Changing a minibinder against a DUF4625 protein

The target is a DUF4625 domain-containing protein from Bacteroidia.

Target sequence: MKILKYALIVLFAVGMMSCGSSGGDDTDKEAPGVTIDTPTAKQVFVAEAIVNVSFTATDNVALESYVLSVKLTKSASVASVKVAPDVFVFDKSGSLSGKTQDVAFDMTLPGNPEKGEYTIEIKVTDASTEENVKLATRIFVVE

Starting binder: QYYYYYEDGIRYAQLDRIIDQIRRNPKGRVDVELDDAFDDDLLRRYFERNPEHRDLLLRALGQ

Computed backbone of the complex, before any changes:
């Protein structure tokens, strides 16, 4: 089986509301949307930096909640370190409502953070009976 | 200096958690969007180690 370029598409163009979907068999089977505005992909930060996190959640019917976590996913180790760094971890969750909601907050890196790539993972769940989910990720770098 | 920032095990664990989320929601849709740092070589190595996860994840990625 060969590598197939995933064509992770399209989407954003449609997320511009407005849709005159003449409903018919409209069972809510669409997953919600998530657009992560900040940090930008692989944005670089240093110790004690303030990392602004902002994203927009959307759903064709109604949003319900989000869960966000930040974990180190690729360490940048140097041969010998006299003082062990702090592995930064962050978790946040909250309710969402309506068809669109912006979420923004700051995280502050510690004075001696473990360097490397960190992944922000955001799970947005809609209010449908089936609880459709969007999982989105964003990487930032600590140097 | 060539310090490579590679910890495949940590990224594999993250992909395993995503698979768990897909399996916990069998009736609803789970769409997944991975940052570009999850490159094709990492995914290929993950699928070599976890062939049973391949179809689930590719479907969630829209492939």
């Amino acid at each position: 089986m060969k590598i197939l370029k995933y064509a992770l598409i399209v989407l954003f163009a449609v997320g511009m509301m407005s849709c005159g979907s003449s409903g018919g068999d409209d069972t809510d089977k669409e997953a919600p949307g998530v657009t992560i505005d900040t940090p930008t992909a692989k944005q670089v930060f240093v110790a004690e930096a303030i990392v602004n996190v902002s994203f927009t959640a959307t759903d064709n019917v109604a949003l319900e909640s989000y869960v966000l976590s930040v974990k180190l996913t690729k360490s940048a180790s140097v041969a010998s370190v006299k003082v062990a760094p702090d592995v930064f971890v962050f978790d946040k969750s909250g309710s969402l409502s309506g068809k669109t909601q912006d979420v923004a907050f700051d995280m502050t890196l510690p004075g001696n953070p473990e360097k490397g790539e960190y992944t922000i993972e955001i799970k947005v769940t809609d209010a449908s009976t089936e609880e459709n989910v969007k999982l989105a990720t964003r990487i930032f770098v600590v140097e | 200096q060539y310090y490579y920032y590679y910890e495949d095990g940590i990224r594999y664990a993250q992909l395993d958690r995503i698979i768990d989320q897909i399996r916990r929601n069998p009736k609803g849709r789970v769409d997944v969007e991975l940052d570009d740092a999850f490159d094709d070589d990492l995914l290929r190595r993950y699928f070599e180690r976890n062939p049973e996860h391949r179809d689930l994840l590719l479907r969630a990625l829209g492939q």

All structures and outcomes here come from a predictive model, not from measurement, and real binding may differ.

The first round makes the change p.Arg29Gln in a binder loop. The arginine rests against target Ala31 and Asn132, while its backbone hydrogen bonds to Asn132 and Val133. The variant ranks lower, so the starting design remains the baseline. With glutamine the binder cannot be placed reliably, suggesting that length or positive charge matters here.

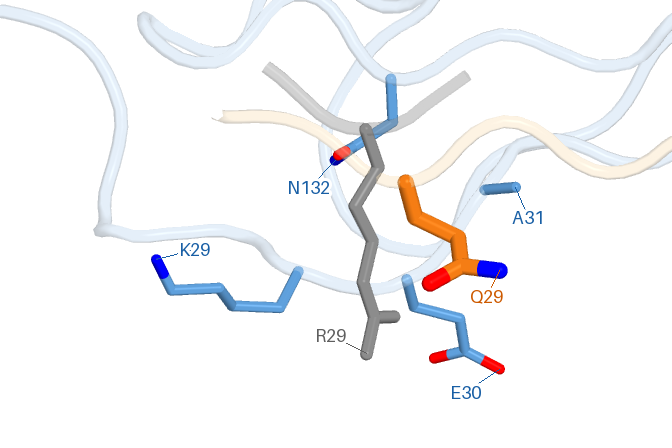
The change p.Arg29Gln near target Lys29, Ala31 and Asn132, with the old side chain gray, the new one orange and the target blue. Throughout, dashed lines are the polar contacts of just the one model drawn; a bond that most other predictions lack is treated as absent in the text.

Round two tries p.Asp31Glu in the binder's strand, where aspartate touches target Ala31 and pairs its backbone with Val133 and Leu135. The change is predicted to be neutral and is not kept. The longer glutamate reaches target Lys134 for a salt bridge, apparently without net benefit.

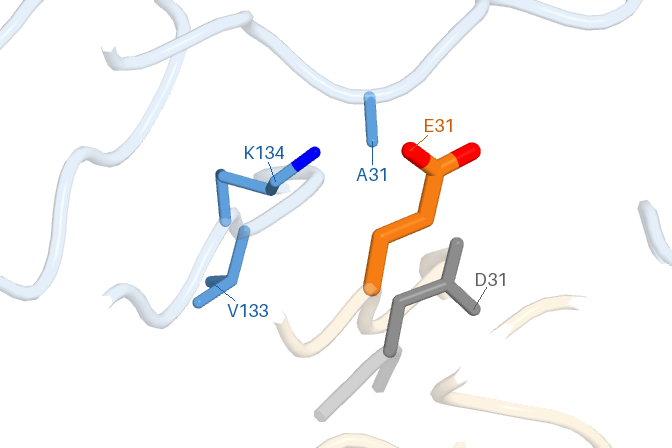
The change p.Asp31Glu beside target Ala31, Val133 and Lys134.

In the binder's helix, p.Ile10Tyr replaces an isoleucine lying against target Thr73. The design ranks about the same, and isoleucine stays. Tyrosine also reaches target Lys74, but covering more of this surface seems to add little.

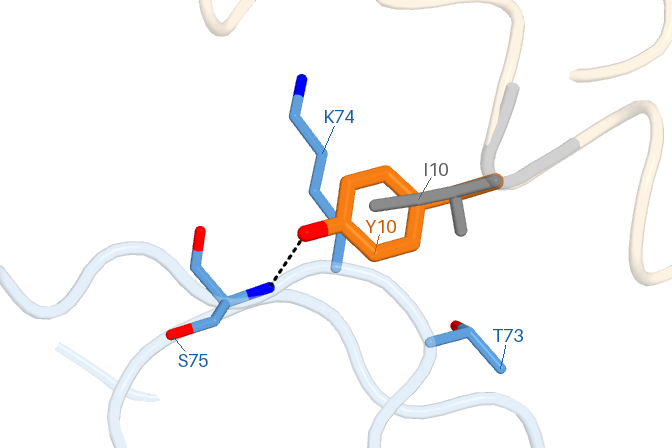
The change p.Ile10Tyr beside target Thr73, Lys74 and Ser75.

Round four combines p.Ile10Trp/p.Arg29His/p.Glu33Lys/p.Gln63Thr. Binder Ile10 and Arg29 have the contacts already described, Glu33 in the strand forms a salt bridge with target Lys134, and terminal Gln63 has no lasting partner. The set is predicted to be deleterious and is dropped. No dependable complex emerges. Losing the arginine or facing lysine with lysine could be responsible.

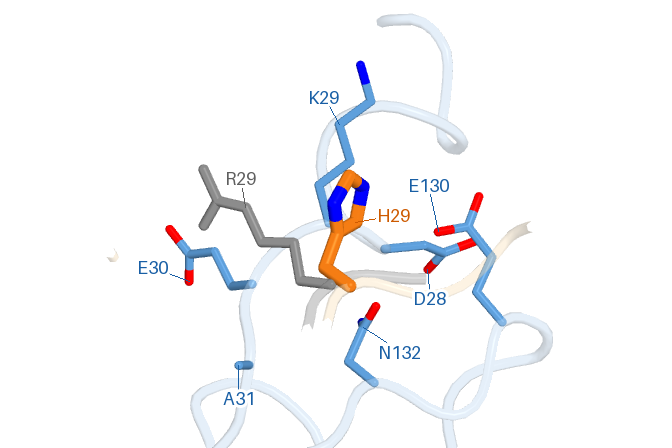
The change p.Arg29His near target Ala31, Glu130 and Asn132.

Next, p.Tyr6Gly removes a binder loop side chain that has no consistent contact with the target. This design ranks higher and becomes the baseline. Glycine makes no steady contact either, but the binder shifts and its Ala37 leaves target Ile139. The contacts do not explain the gain.

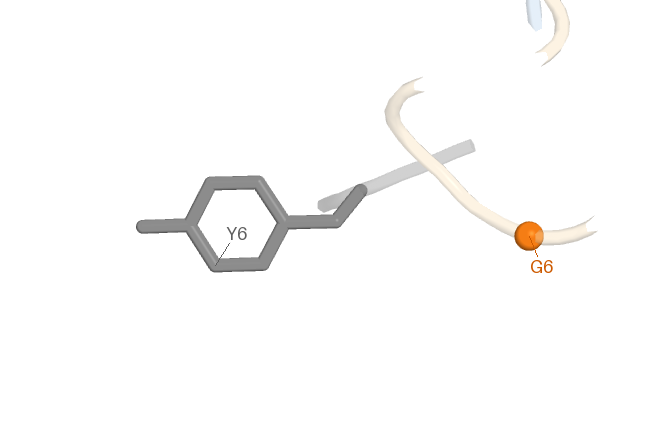
The change p.Tyr6Gly, with no target residue close enough to draw.

Round six tests p.Asn25Ser, at a loop asparagine that hydrogen bonds to the backbone of target Glu131. The ranking holds level, and the baseline stands. Serine loses that bond while binder Gly28 gains a backbone bond to target Glu130, perhaps an even trade.

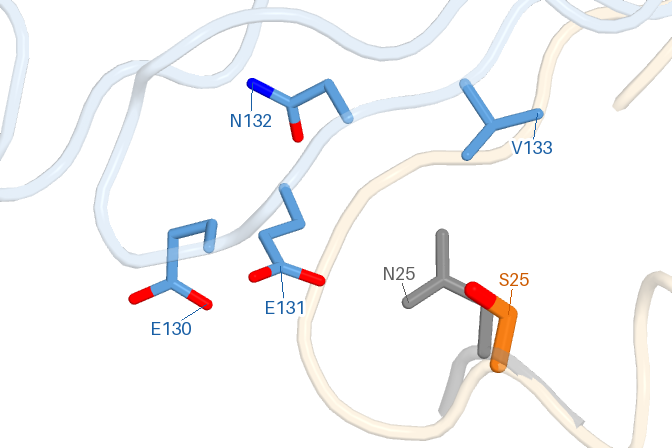
The change p.Asn25Ser near target Glu130 through Val133.

With p.Val30Ala, the binder's strand gives up a valine that sits against target Val133 and Leu135. The predicted effect is neutral, so valine remains. Alanine only grazes Val133, but the binder resettles, possibly compensating: its Arg17 gains a salt bridge to target Glu121, although its Glu33 loses the one to Lys134.

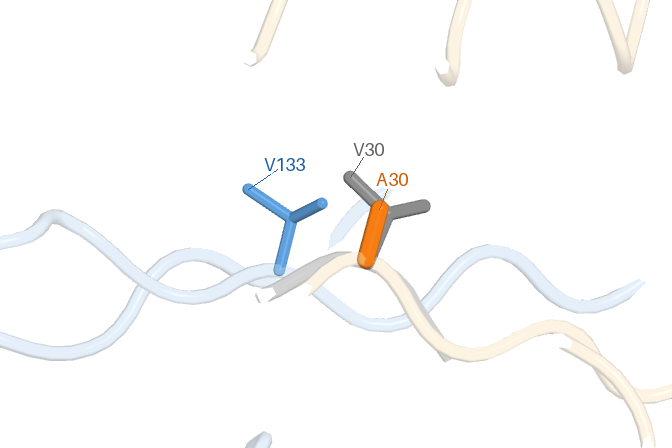
The change p.Val30Ala beside target Val133.

Round eight brings p.Gly28Ser/p.Arg29Leu/p.Asp31Leu/p.Leu34Tyr, in and around the strand. Binder Arg29 and Asp31 both meet target Ala31, while Gly28 skims target Glu130 and Asn132, and Leu34 skims Thr137. The variant ranks far lower and is discarded. Its placement is uncertain; leucines may suit this partly polar edge poorly, but no single change can be blamed.

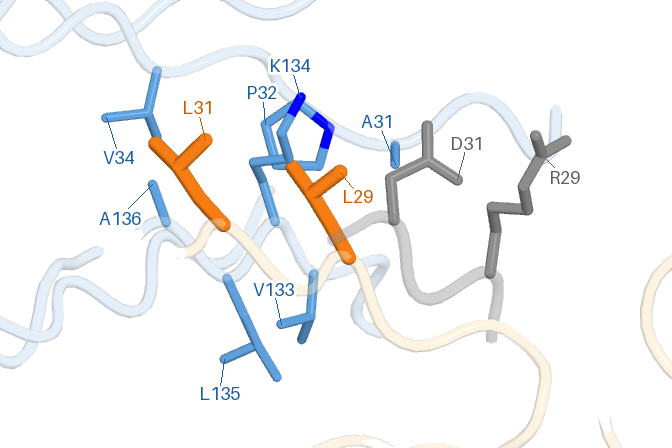
The changes p.Arg29Leu/p.Asp31Leu, overlaid on the earlier pose near target Ala31, Val133 and Lys134.

In p.Arg11Tyr/p.Val30Leu/p.Asp31Arg/p.Leu34Tyr, the outgoing helix arginine forms a salt bridge with target Glu117, and the other residues lie along target Val133 to Thr137. The combination is predicted to be strongly deleterious and is not adopted. The model finds no convincing arrangement. Bulkier side chains may crowd the paired strands, and the new arginine could repel target Lys134.

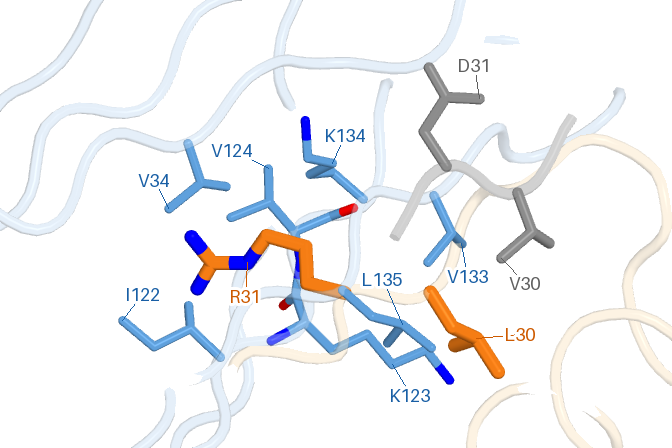
The changes p.Val30Leu/p.Asp31Arg, overlaid on the earlier pose near target Val133, Lys134 and Leu135.

Round ten makes p.Ile10Pro, where isoleucine now touches target Thr73 and Lys74. Predicted to be beneficial, it joins the baseline. Proline keeps the Thr73 contact, and the binder moves so that its Gln14 meets target Thr119 and hydrogen bonds to Glu121. Proline's rigid ring may help position the helix.

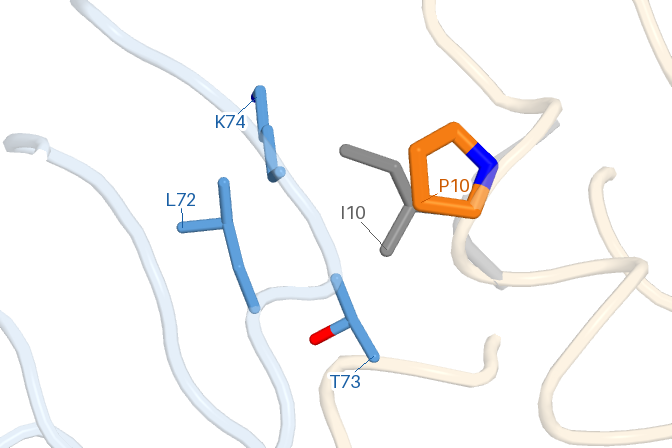
The change p.Ile10Pro beside target Leu72, Thr73 and Lys74.

Just past the strand, p.Leu34Phe replaces a leucine that only brushes target Thr137. The result ranks lower, and leucine is retained. Phenylalanine adds no contact, while hydrogen bonds from binder Gln14 to target Glu121 and from binder Glu33 to target Thr137 are lost. The ring may disturb the surrounding fit.

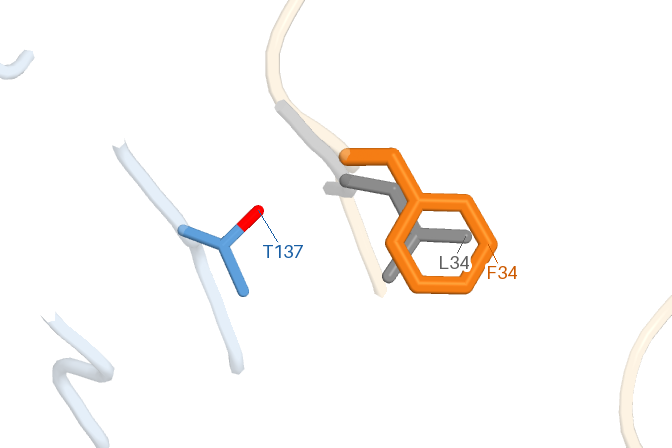
The change p.Leu34Phe beside target Thr137.

Round twelve applies p.Glu7Asp/p.Arg29Tyr/p.Asp31Thr/p.Asp35Ser. Binder Glu7 forms a salt bridge with target Lys74, Arg29 and Asp31 touch target Ala31, and Asp35, in the loop after the strand, engages target Thr137 to Ile139. The design ranks far lower and is set aside. It has no trustworthy docking, perhaps because several charged side chains disappear together.

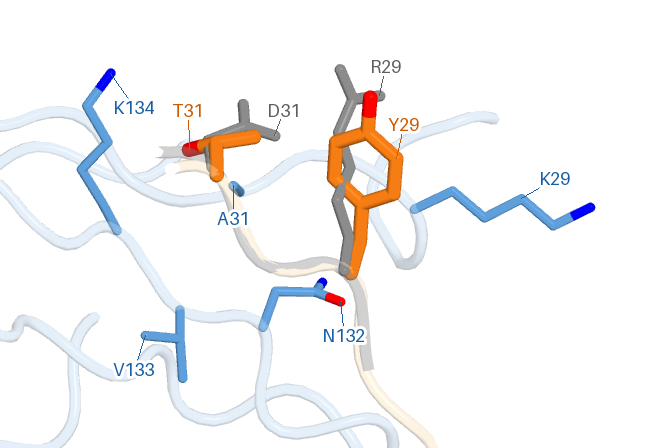
The changes p.Arg29Tyr/p.Asp31Thr near target Ala31, Asn132 and Lys134.

Then comes p.Gln14Leu/p.Lys27Gln/p.Arg29Gly/p.Asp35Asn. Binder Gln14 bonds to target Glu121, Lys27 grazes target Glu130, Arg29 leans on target Ala31 and Asn132, and Asp35 bonds to the backbone of target Ile139. These changes are predicted to be strongly deleterious, and none is kept. Glycine preserves the backbone bonds but loses the packing, leucine cannot bond to Glu121, and asparagine bonds to Thr137 instead of Ile139 and leaves Arg138. Backbone pairing alone appears insufficient.

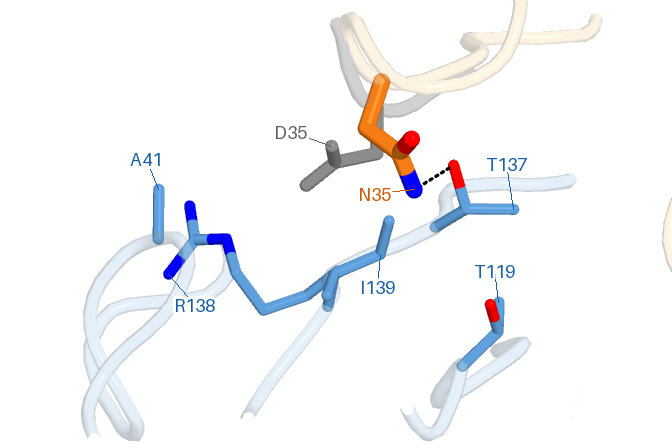
The change p.Asp35Asn near target Thr137, Arg138 and Ile139.

Round fourteen tries p.Pro10Tyr at the proline touching target Thr73. It ranks far lower, so proline stays. Tyrosine contacts both Leu72 and Thr73 on the target. Since it earlier matched isoleucine, the cost probably reflects losing proline's backbone constraint.

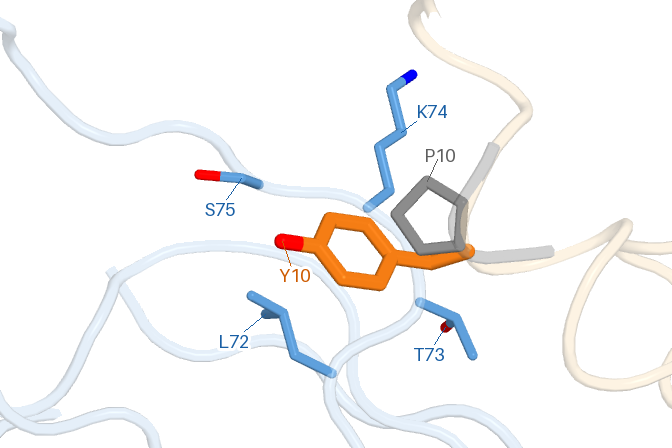
The change p.Pro10Tyr beside target Leu72 through Ser75.

The set p.Gln14Glu/p.Gln21Glu/p.Arg29Lys alters helix glutamines that hydrogen bond to target Glu121 and Lys123, respectively, and the arginine against target Ala31 and Asn132. It ranks higher, and all three changes carry forward. Lysine preserves arginine's contacts and charge. Binder Glu21 forms a salt bridge with target Lys123, which may offset putting binder Glu14 near the like-charged Glu121, though the contributions cannot be separated.

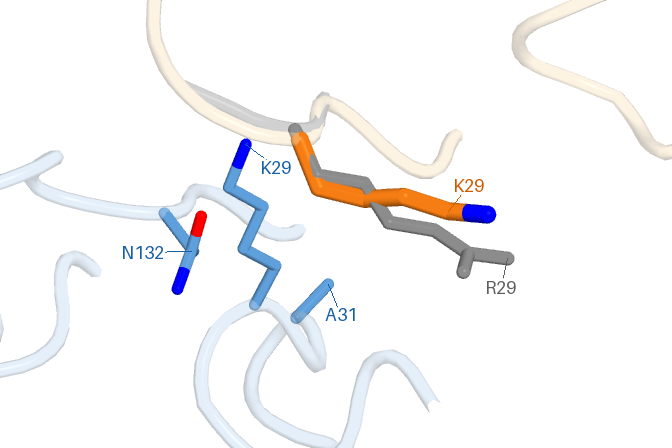
The change p.Arg29Lys near target Lys29, Ala31 and Asn132.

Round sixteen introduces p.Pro10Asn/p.Arg17Met/p.Asp31Glu/p.Asp35Asn. On the target, the proline touches Thr73, the arginine Lys71 and the first aspartate Ala31 and Lys134, while the second forms a salt bridge with Arg138. The variant ranks far lower, leaving the baseline intact. No reliable complex is predicted. Because p.Asp31Glu was neutral alone, the other changes are likelier causes.

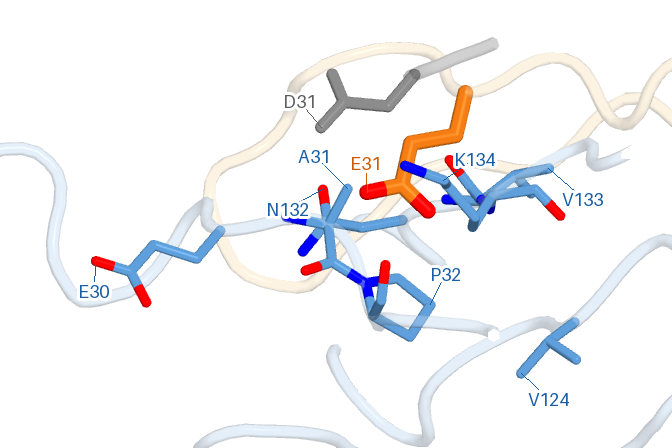
The change p.Asp31Glu, overlaid on the earlier pose near target Ala31, Val133 and Lys134.

Round seventeen makes p.Arg11Tyr/p.Asn25Leu/p.Asp31Ala/p.Asp36Pro. Binder Arg11 pairs with target Glu117 but lies near positive Lys74. Binder Asn25 bonds to target Glu131, Asp31 touches target Ala31 and Lys134, and Asp36 has no steady partner. The set is predicted to be beneficial and is adopted. In a shifted pose, tyrosine hydrogen bonds to target Glu117, leucine meets Val133, alanine keeps the strand pairing, and proline reaches Ala41. Reduced repulsion and new nonpolar contacts may both contribute.

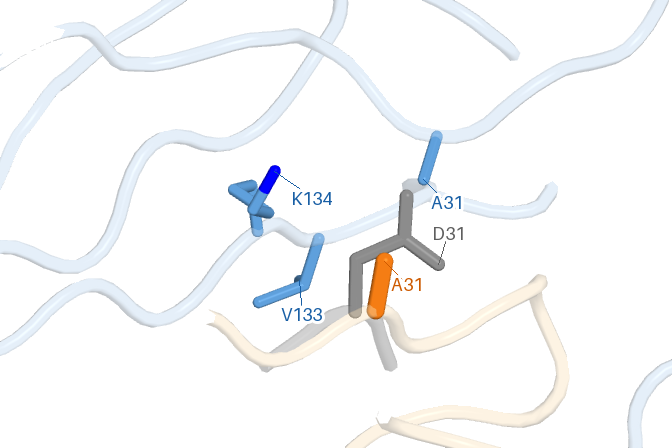
The change p.Asp31Ala beside target Ala31, Val133 and Lys134.

This design is the best overall and ranks far higher than the start. It carries p.Tyr6Gly/p.Ile10Pro/p.Arg11Tyr/p.Gln14Glu/p.Gln21Glu/p.Asn25Leu/p.Arg29Lys/p.Asp31Ala/p.Asp36Pro.

Final binder: QYYYYGEDGPYYAELDRIIDEIRRLPKGKVAVELDPAFDDDLLRRYFERNPEHRDLLLRALGQ

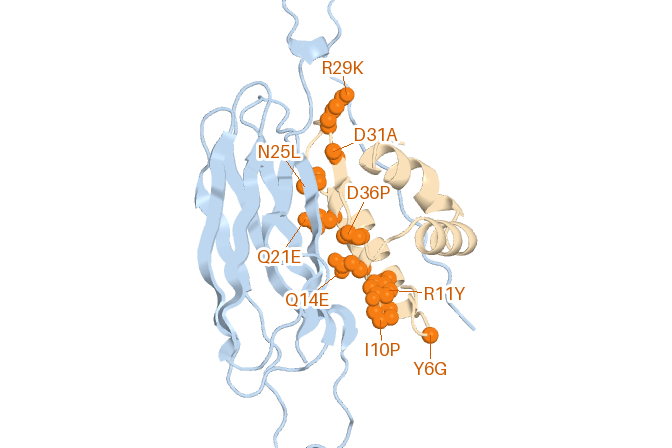
The final complex, with the target pale blue, the binder pale orange and changed side chains as orange spheres.

The predictions favor a binder whose positions 29, 31, 33 and 35 pair through the backbone with target Val133, Leu135 and Thr137. They prefer a long, positive side chain at 29 and tolerate alanine or an acid at 31. Binder Val32 covers target Leu135, while binder Glu33 and Asp35 complement target Lys134 and Arg138, though these acids were only changed in combinations.

Elsewhere in the binder, glycine at 6 and proline at 10 each help as single changes. Support comes only from combinations for tyrosine at 11 facing target Glu117, glutamates at 14 and 21, and nonpolar residues at 25 and 36. The predictions disfavor uncharged residues at 29, aromatic rings at 34, giving up Pro10, and sets that remove the acid at 33 or 35. Simply adding contacts does not reliably improve predicted binding.